Binder variants against a universal stress protein

The target was a universal stress protein from Hyphomicrobiales. Its site comprised the edge of a beta sheet and the neighboring helix and loops.

Target sequence: MYKSILVPVDIAEPEMAEPAIAAATSFAKASGGAVRLVYVRSLVPVTYMEFVPAGFDAEQQEDAEAKLAAIAAKIDLPEAQVSAKVLIGSVHGEVLAEADASGADLVVIGSHEPGILAYVIGSNASSIVRRAKCSVLVVR

Starting minibinder, 64 residues: SNRAIMLLIKPIKDKDGKDMLRFIVLYEDGSVEVYDIDLKDPADEEIVNKPSEGVPIDFPKILQ

A model of the two together, with the target as the first chain:
């Protein structure tokens, strides 16, 4: 069963991840596996770098890490089976790279939209679904 | 109502070795539907959309 589960989370809307985290938690309890939460920060375009205060990137990274860790701390699994990681780049690119690097066998994505099937075909998640080497679970 | 609550997408190979996606749809009443889809084929895309006509299909906002 699934032993290495990756859950992308938007720290600005943590309740949107609740169904995905609950599903991932249930699978990990059944398998004895691990859950990793990831949040992907956007890159600052080079043309705007001169307007960014010194230390801004480190502050954003630290803030994101603290918020994601707070979400991870609420997961009903042993601490050794939960991890959190803040990445920077495109969401689908970084999620796919992290799935490969961590050996993930499942990626869990939360959905609050009707049309789970239509979402997978015609939405921003389609890159993950089409390119993933592992299973992808979409939950409500 | 009987709505889709989970969608599991598994990469598979068909009998000819072609890359396909297996969609496993779980509904609120516990029923399951299985579809093998090639997302590069427009006819398969239409088939996937047709199963949602009477049952709402949610999609994630986190990747928008």
């Amino acid at each position: 069963m699934y032993k290495s589960i990756l859950v992308p989370v938007d720290i600005a809307e943590p309740e949107m991840a609740e169904p995905a985290i609950a599903a991932a938690t249930s699978f990990a309890k059944a398998s004895g596996g691990a859950v990793r939460l990831v949040y992907v920060r956007s890159l600052v375009p080079v043309t705007y770098m001169e307007f960014v205060p010194a230390g801004f990137d480190a502050e954003q990274q630290e803030d994101a890490e603290a918020k994601l860790a707070a979400i991870a701390a609420k997961i009903d699994l042993p601490e050794a089976q939960v991890s959190a990681k803040v990445l920077i780049g495109s969401v689908h690119g970084e999620v796919l790279a992290e799935a490969d690097a961590s050996g993930a066998d499942l990626v869990v994505i939360g959905s609050h939209e009707p049309g789970i099937l239509a979402y997978v075909i015609g939405s921003n998640a389609s890159s993950i679904v089409r390119r993933a080497k592992c299973s992808v679970l979409v939950v409500r | 109502s009987n709505r889709a609550i989970m969608l599991l997408i598994k990469p598979i190979k068909d009998k000819d070795g072609k890359d396909m996606l297996r969609f496993i749809v779980l509904y609120e009443d516990g029923s399951v539907e299985v579809y093998d889809i090639d997302l590069k084929d427009p006819a398969d895309e239409e088939i996937v959309n047709k199963p949602s006509e009477g049952v709402p299909i949610d999609f994630p906002k986190i990747l928008q």

The binder's first strand paired with that edge, I5, L7 and I9 making backbone hydrogen bonds to target R140, V138 and V136. From its first helix, E45 formed a salt bridge with target R130. Apart from target Y2, all residues named here with numbers up to 64 are the binder's, and higher numbers are the target's.

Each variant was made from, and compared with, the best design so far, the template. Structures and binding effects alike were computed rather than measured, and may be mistaken.

The first variant was I57->T + D58->W + I62->H + L63->M, in the last loop and second helix, where I57 grazed target L117 and the others had no steady partner. By the model's reckoning, it was about as good a binder as the template, which stayed. The pose shifted, with W58 against target I109 and A125 and M63 against V91, but these contacts brought no evident advantage.

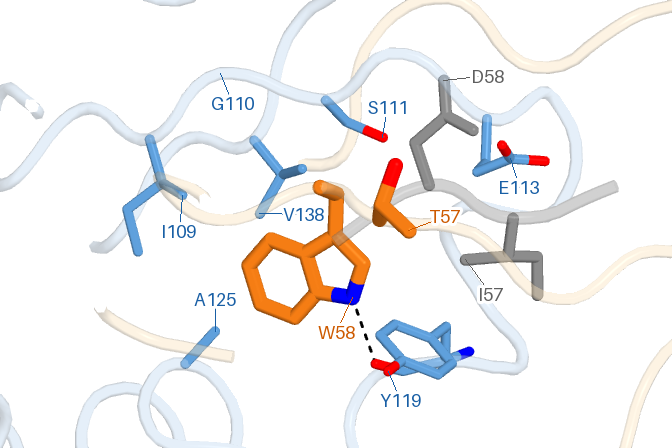
D58->W and I57->T near target I109, E113 and A125, with the old binder laid onto the new pose, old side chains gray, new ones orange and target residues blue. These views use one predicted model apiece and draw its polar contacts as dashes; only those that persist from model to model count as bonds in the text.

F59->L changed a second-helix residue that brushed target G115 and I116. The predicted effect on binding was negligible. The pose moved and L59 found no lasting contact, suggesting that the aromatic ring had contributed little.

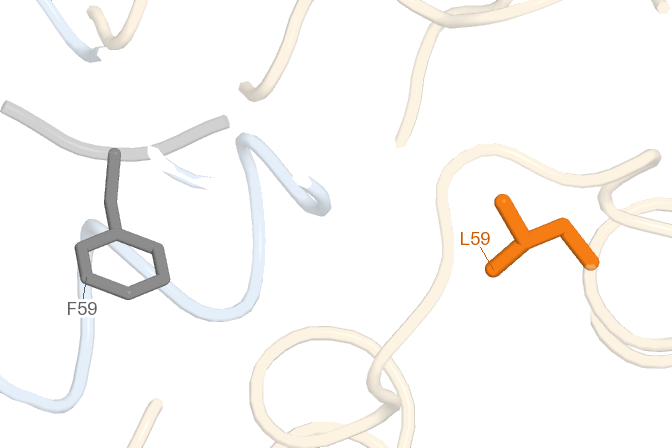
F59->L, with the old binder laid onto the new pose.

L8->Y replaced a first-strand leucine resting on target L137. Modelled binding seemed weaker than the template's. No reliable pose emerged, so I could only infer that the larger ring with its polar hydroxyl fitted this hydrophobic spot poorly.

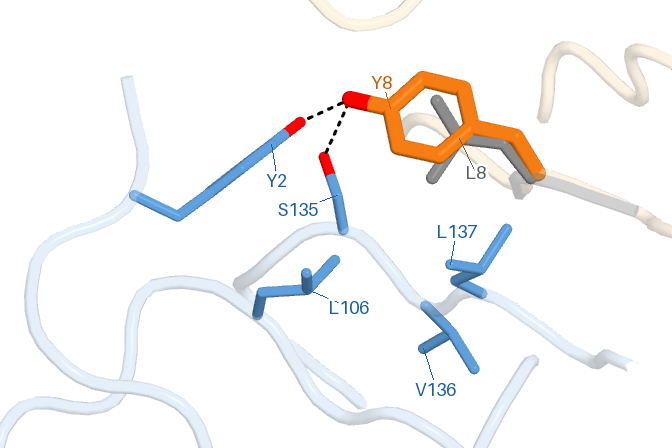
L8->Y among target Y2, L106 and L137.

I57->V shortened the loop residue that grazed target L117. This variant was expected to grip about as tightly as the template. Valine made no steady contact, so that glancing touch was probably dispensable.

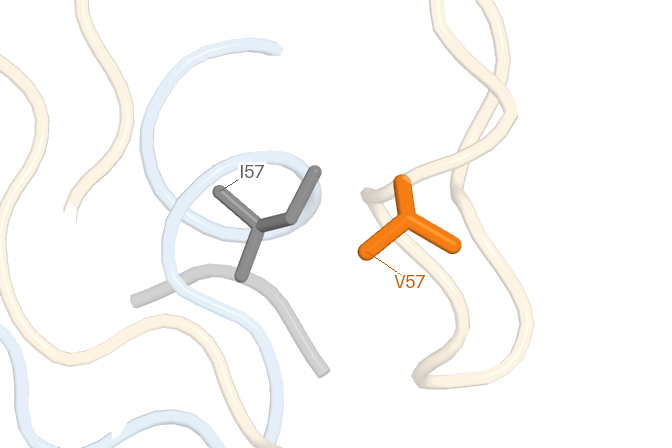
I57->V, with the old binder overlaid on the new pose.

D41->S + E45->D + P51->A + S52->V altered the first helix and the preceding loop. Of these residues, only E45 had a steady partner, target R130. For predicted binding, the combination was beneficial, and it became the template. In a shifted pose, D45 kept the salt bridge, V52 lay against target A125 and V129, and A51 and V52 made backbone-mediated hydrogen bonds to R140. Binder L7 and F23 left target I116 and L117, respectively. Valine plausibly suited that nonpolar surface, and removing proline may have eased the helix, but no swap could be credited alone.

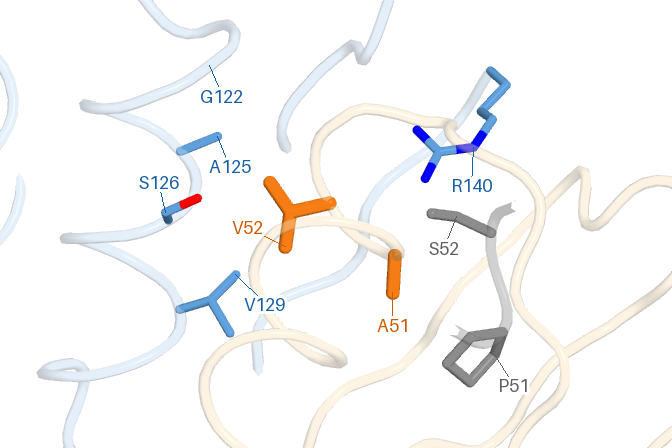
S52->V and P51->A near target A125, V129 and R140, with the old binder overlaid on the new pose.

M6->Q + I9->V + L39->E + N49->L changed residues that lay against target V139, V129 and R130, respectively, and an asparagine hydrogen-bonded to R130. The model judged this a far weaker binder than the template. It could not be placed with confidence; lost hydrophobic contact was one possible cause among several.

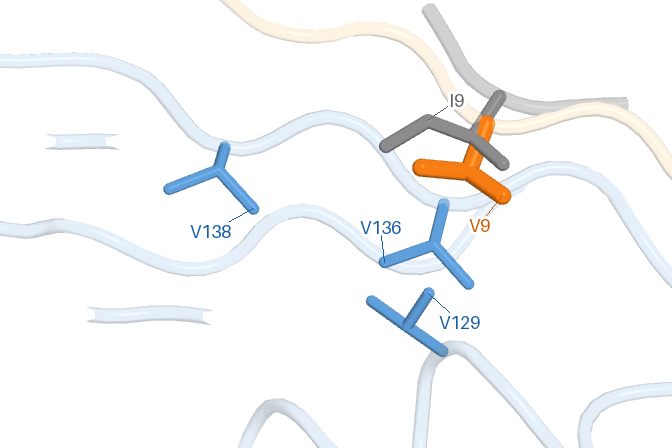
I9->V near target V129, V136 and V138.

I9->V alone trimmed the strand residue that touched target V129 and paired with V136. Its computed effect on binding was essentially null. Valine kept both interactions, so this swap by itself did not account for the preceding loss.

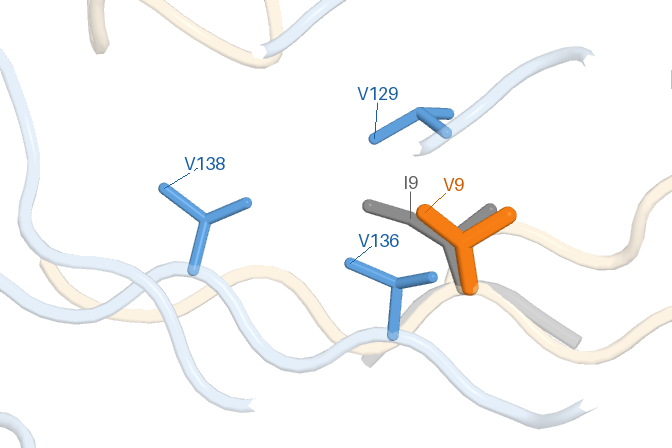
I9->V beside target V129, V136 and V138.

N49->S shortened the first-helix residue hydrogen-bonded to target R130. Predicted binding appeared level with the template's. Serine only skimmed target G122 and S126, implying that the original bond mattered little.

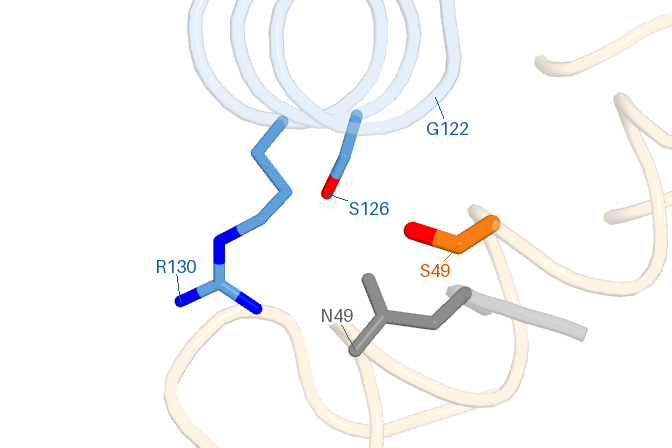
N49->S near target G122, S126 and R130.

A4->V + I5->T + I9->V + N49->S combined those two swaps with changes beside target R140, which A4 brushed and I5 bonded through the backbone. The modelled grip was about as tight as the template's, and nothing was carried forward. S49 bonded to target S126, while T5 and V9 preserved the pairing, perhaps because beta-branched residues sit comfortably in strands.

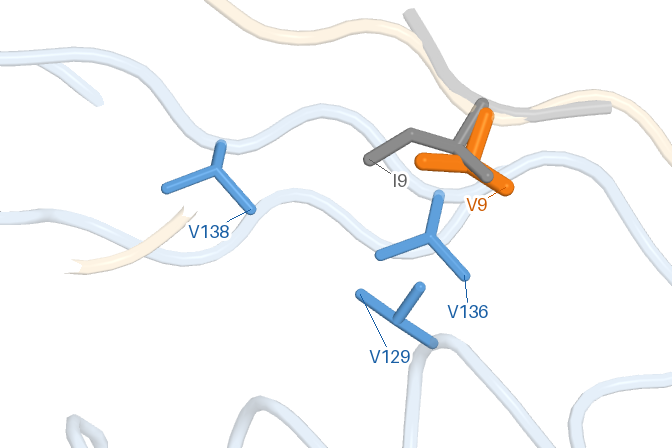
I9->V with target V129, V136 and V138.

V55->E put an acid at a loop position with no steady target contact. As far as predicted binding went, it was highly beneficial, and this variant became the template. E55 gained a backbone-mediated hydrogen bond to target R140, while binder L7, L8 and V48 gained packing against target R140, Y2 and S126, respectively. A negative charge probably suited the arginine's surroundings and may have helped seat the wider interface.

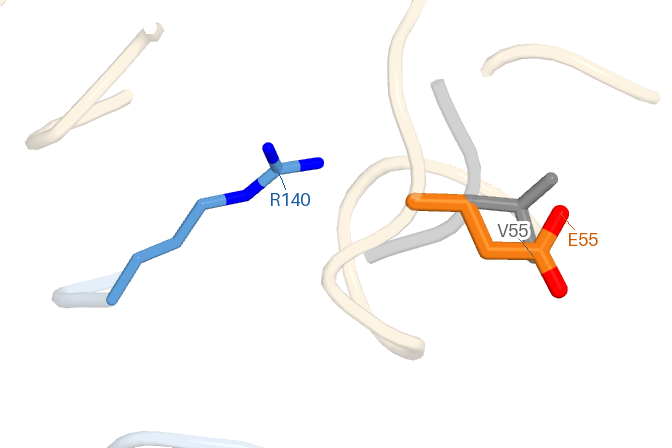
V55->E beside target R140.

L7->W enlarged a strand residue that paired with target V138 and nestled against V138 and R140. By the model's estimate, this was a much weaker binder than the template. Tryptophan kept those contacts, but L8 lost target Y2 and L39 lost its packing on R130. The bulky indole may have disturbed the fit elsewhere.

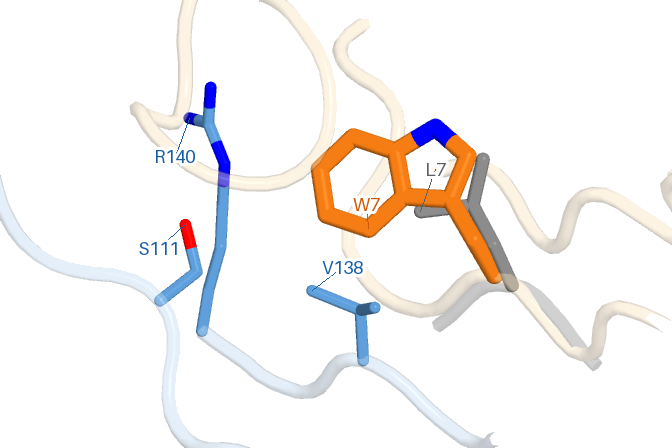
L7->W near target S111, V138 and R140.

In M6->Q + Y27->W + K40->Q + E53->N, M6 had rested on target V139 and E53 had grazed H112, while the other two lacked steady partners. The computed effect on binding was strongly unfavorable. Q6 still met V139 and N53 bonded to R140, but L7, L8 and L39 each lost packing. A more polar strand or the missing negative charge could have contributed, though neither was isolated.

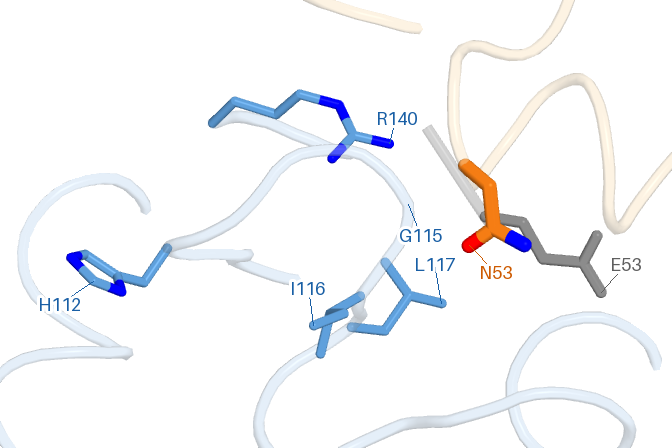
E53->N near target H112, I116 and R140.

V52->Q changed the helix residue seated on target A125 and S126. Predicted binding strength looked far lower than the template's. Glutamine held no steady contact, the pose shifted, and L7 lost its packing against V138 and R140. This spot apparently preferred a compact, nonpolar side chain.

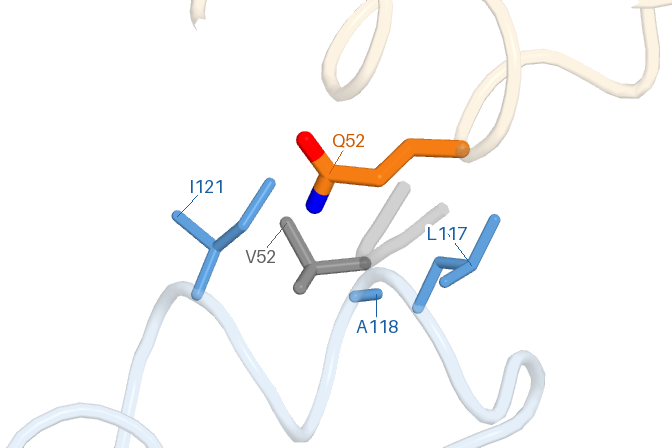
V52->Q near target L117, A118 and I121, with the old binder overlaid on the new pose.

I9->V was then made in the template carrying E55, again at the contact with target V129 and V136. The variant was predicted to grip far more loosely than the template. V9 kept both interactions, although L7 lost its packing on target R140 and L8 on target Y2. The local contacts did not explain the drop; tolerance for valine seemed to depend on the rest of the binder.

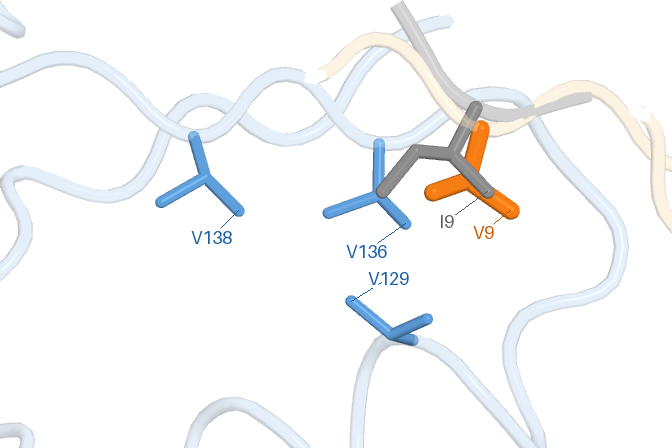
I9->V alongside target V129, V136 and V138.

L8->E + A51->Q + G54->D + I57->D replaced the leucine lying on target Y2 and L137, an alanine bonded to R140, and two loop residues skimming R140. For modelled binding, the set was severely detrimental. No trustworthy pose was found. Charge at the leucine's hydrophobic site was a reasonable suspect, but the other swaps could have shared the blame.

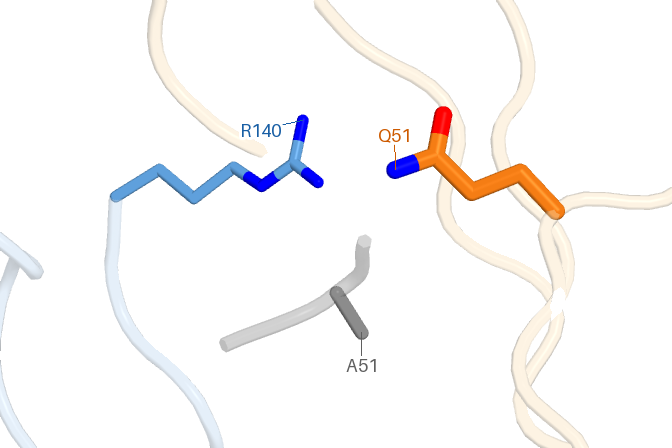
A51->Q near target R140, with the variant laid onto the earlier design's pose.

D44->V removed a first-helix acid that had no steady partner. The model rated this a stronger binder than the template, which it replaced. V44 leaned on target R130, probably using the nonpolar stretch of the arginine's side chain. Elsewhere, A4 gained a hydrogen bond to R140 and M6 reached L137, although L7 and L8 gave up some packing.

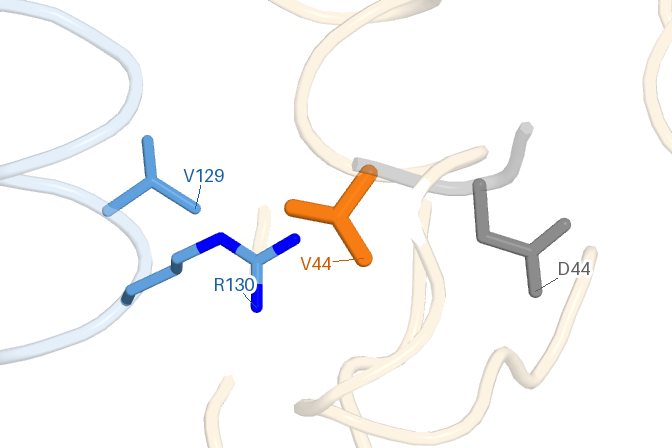
D44->V near target V129 and R130, with the old binder overlaid on the new pose.

R3->Q + I5->Y + V44->I + E53->D changed an arginine close to the like charge of target R140, the strand residue paired with R140, and helix residues resting on R130 and H112. The predicted effect on binding was about nil, and the template stayed. Y5 kept the pairing, I44 kept the packing, and D53 hydrogen-bonded to H112. Removing the charge repulsion brought no evident gain in this combination.

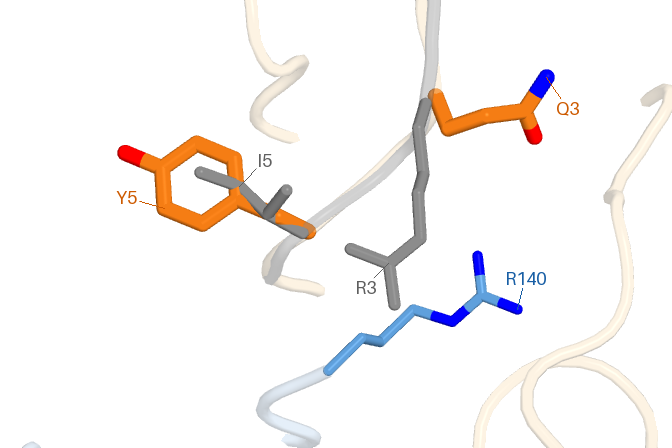
I5->Y and R3->Q beside target R140.

The best design overall carried D41->S + D44->V + E45->D + P51->A + S52->V + V55->E. It was predicted to bind far better than the start, with a confidently modelled interface.

Final sequence: SNRAIMLLIKPIKDKDGKDMLRFIVLYEDGSVEVYDIDLKSPAVDEIVNKAVEGEPIDFPKILQ

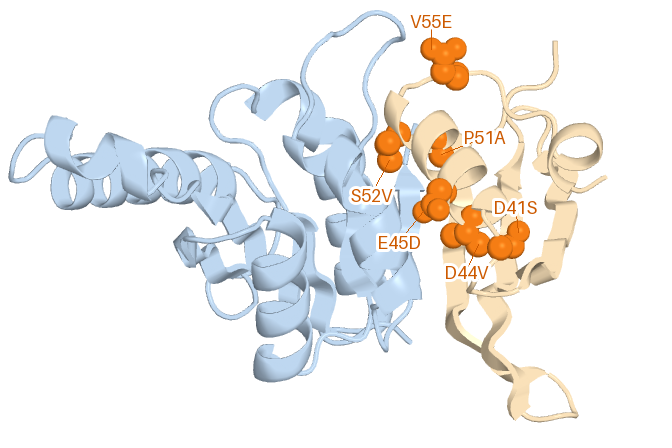
The final complex, with the target pale blue, the binder pale orange and side chains that differ from the start as orange spheres.

The predictions favored a binder strand paired with target V136, V138 and R140, carrying leucines at 7 and 8 and isoleucine at 9. Position 5, which bonded through its backbone, accepted varied side chains. Beside that strand, they favored a helix presenting compact, nonpolar V48 and V52 to the surface around target A125. Target R130 was best met by an aliphatic residue at 44 and an acid at 45, and target R140 by glutamate at 55.

They argued against tryptophan at 7, tyrosine at 8, glutamine at 52 and, once E55 was present, valine at 9. Glutamine at 6 and glutamate at 8 also warranted caution, though both appeared only alongside other swaps.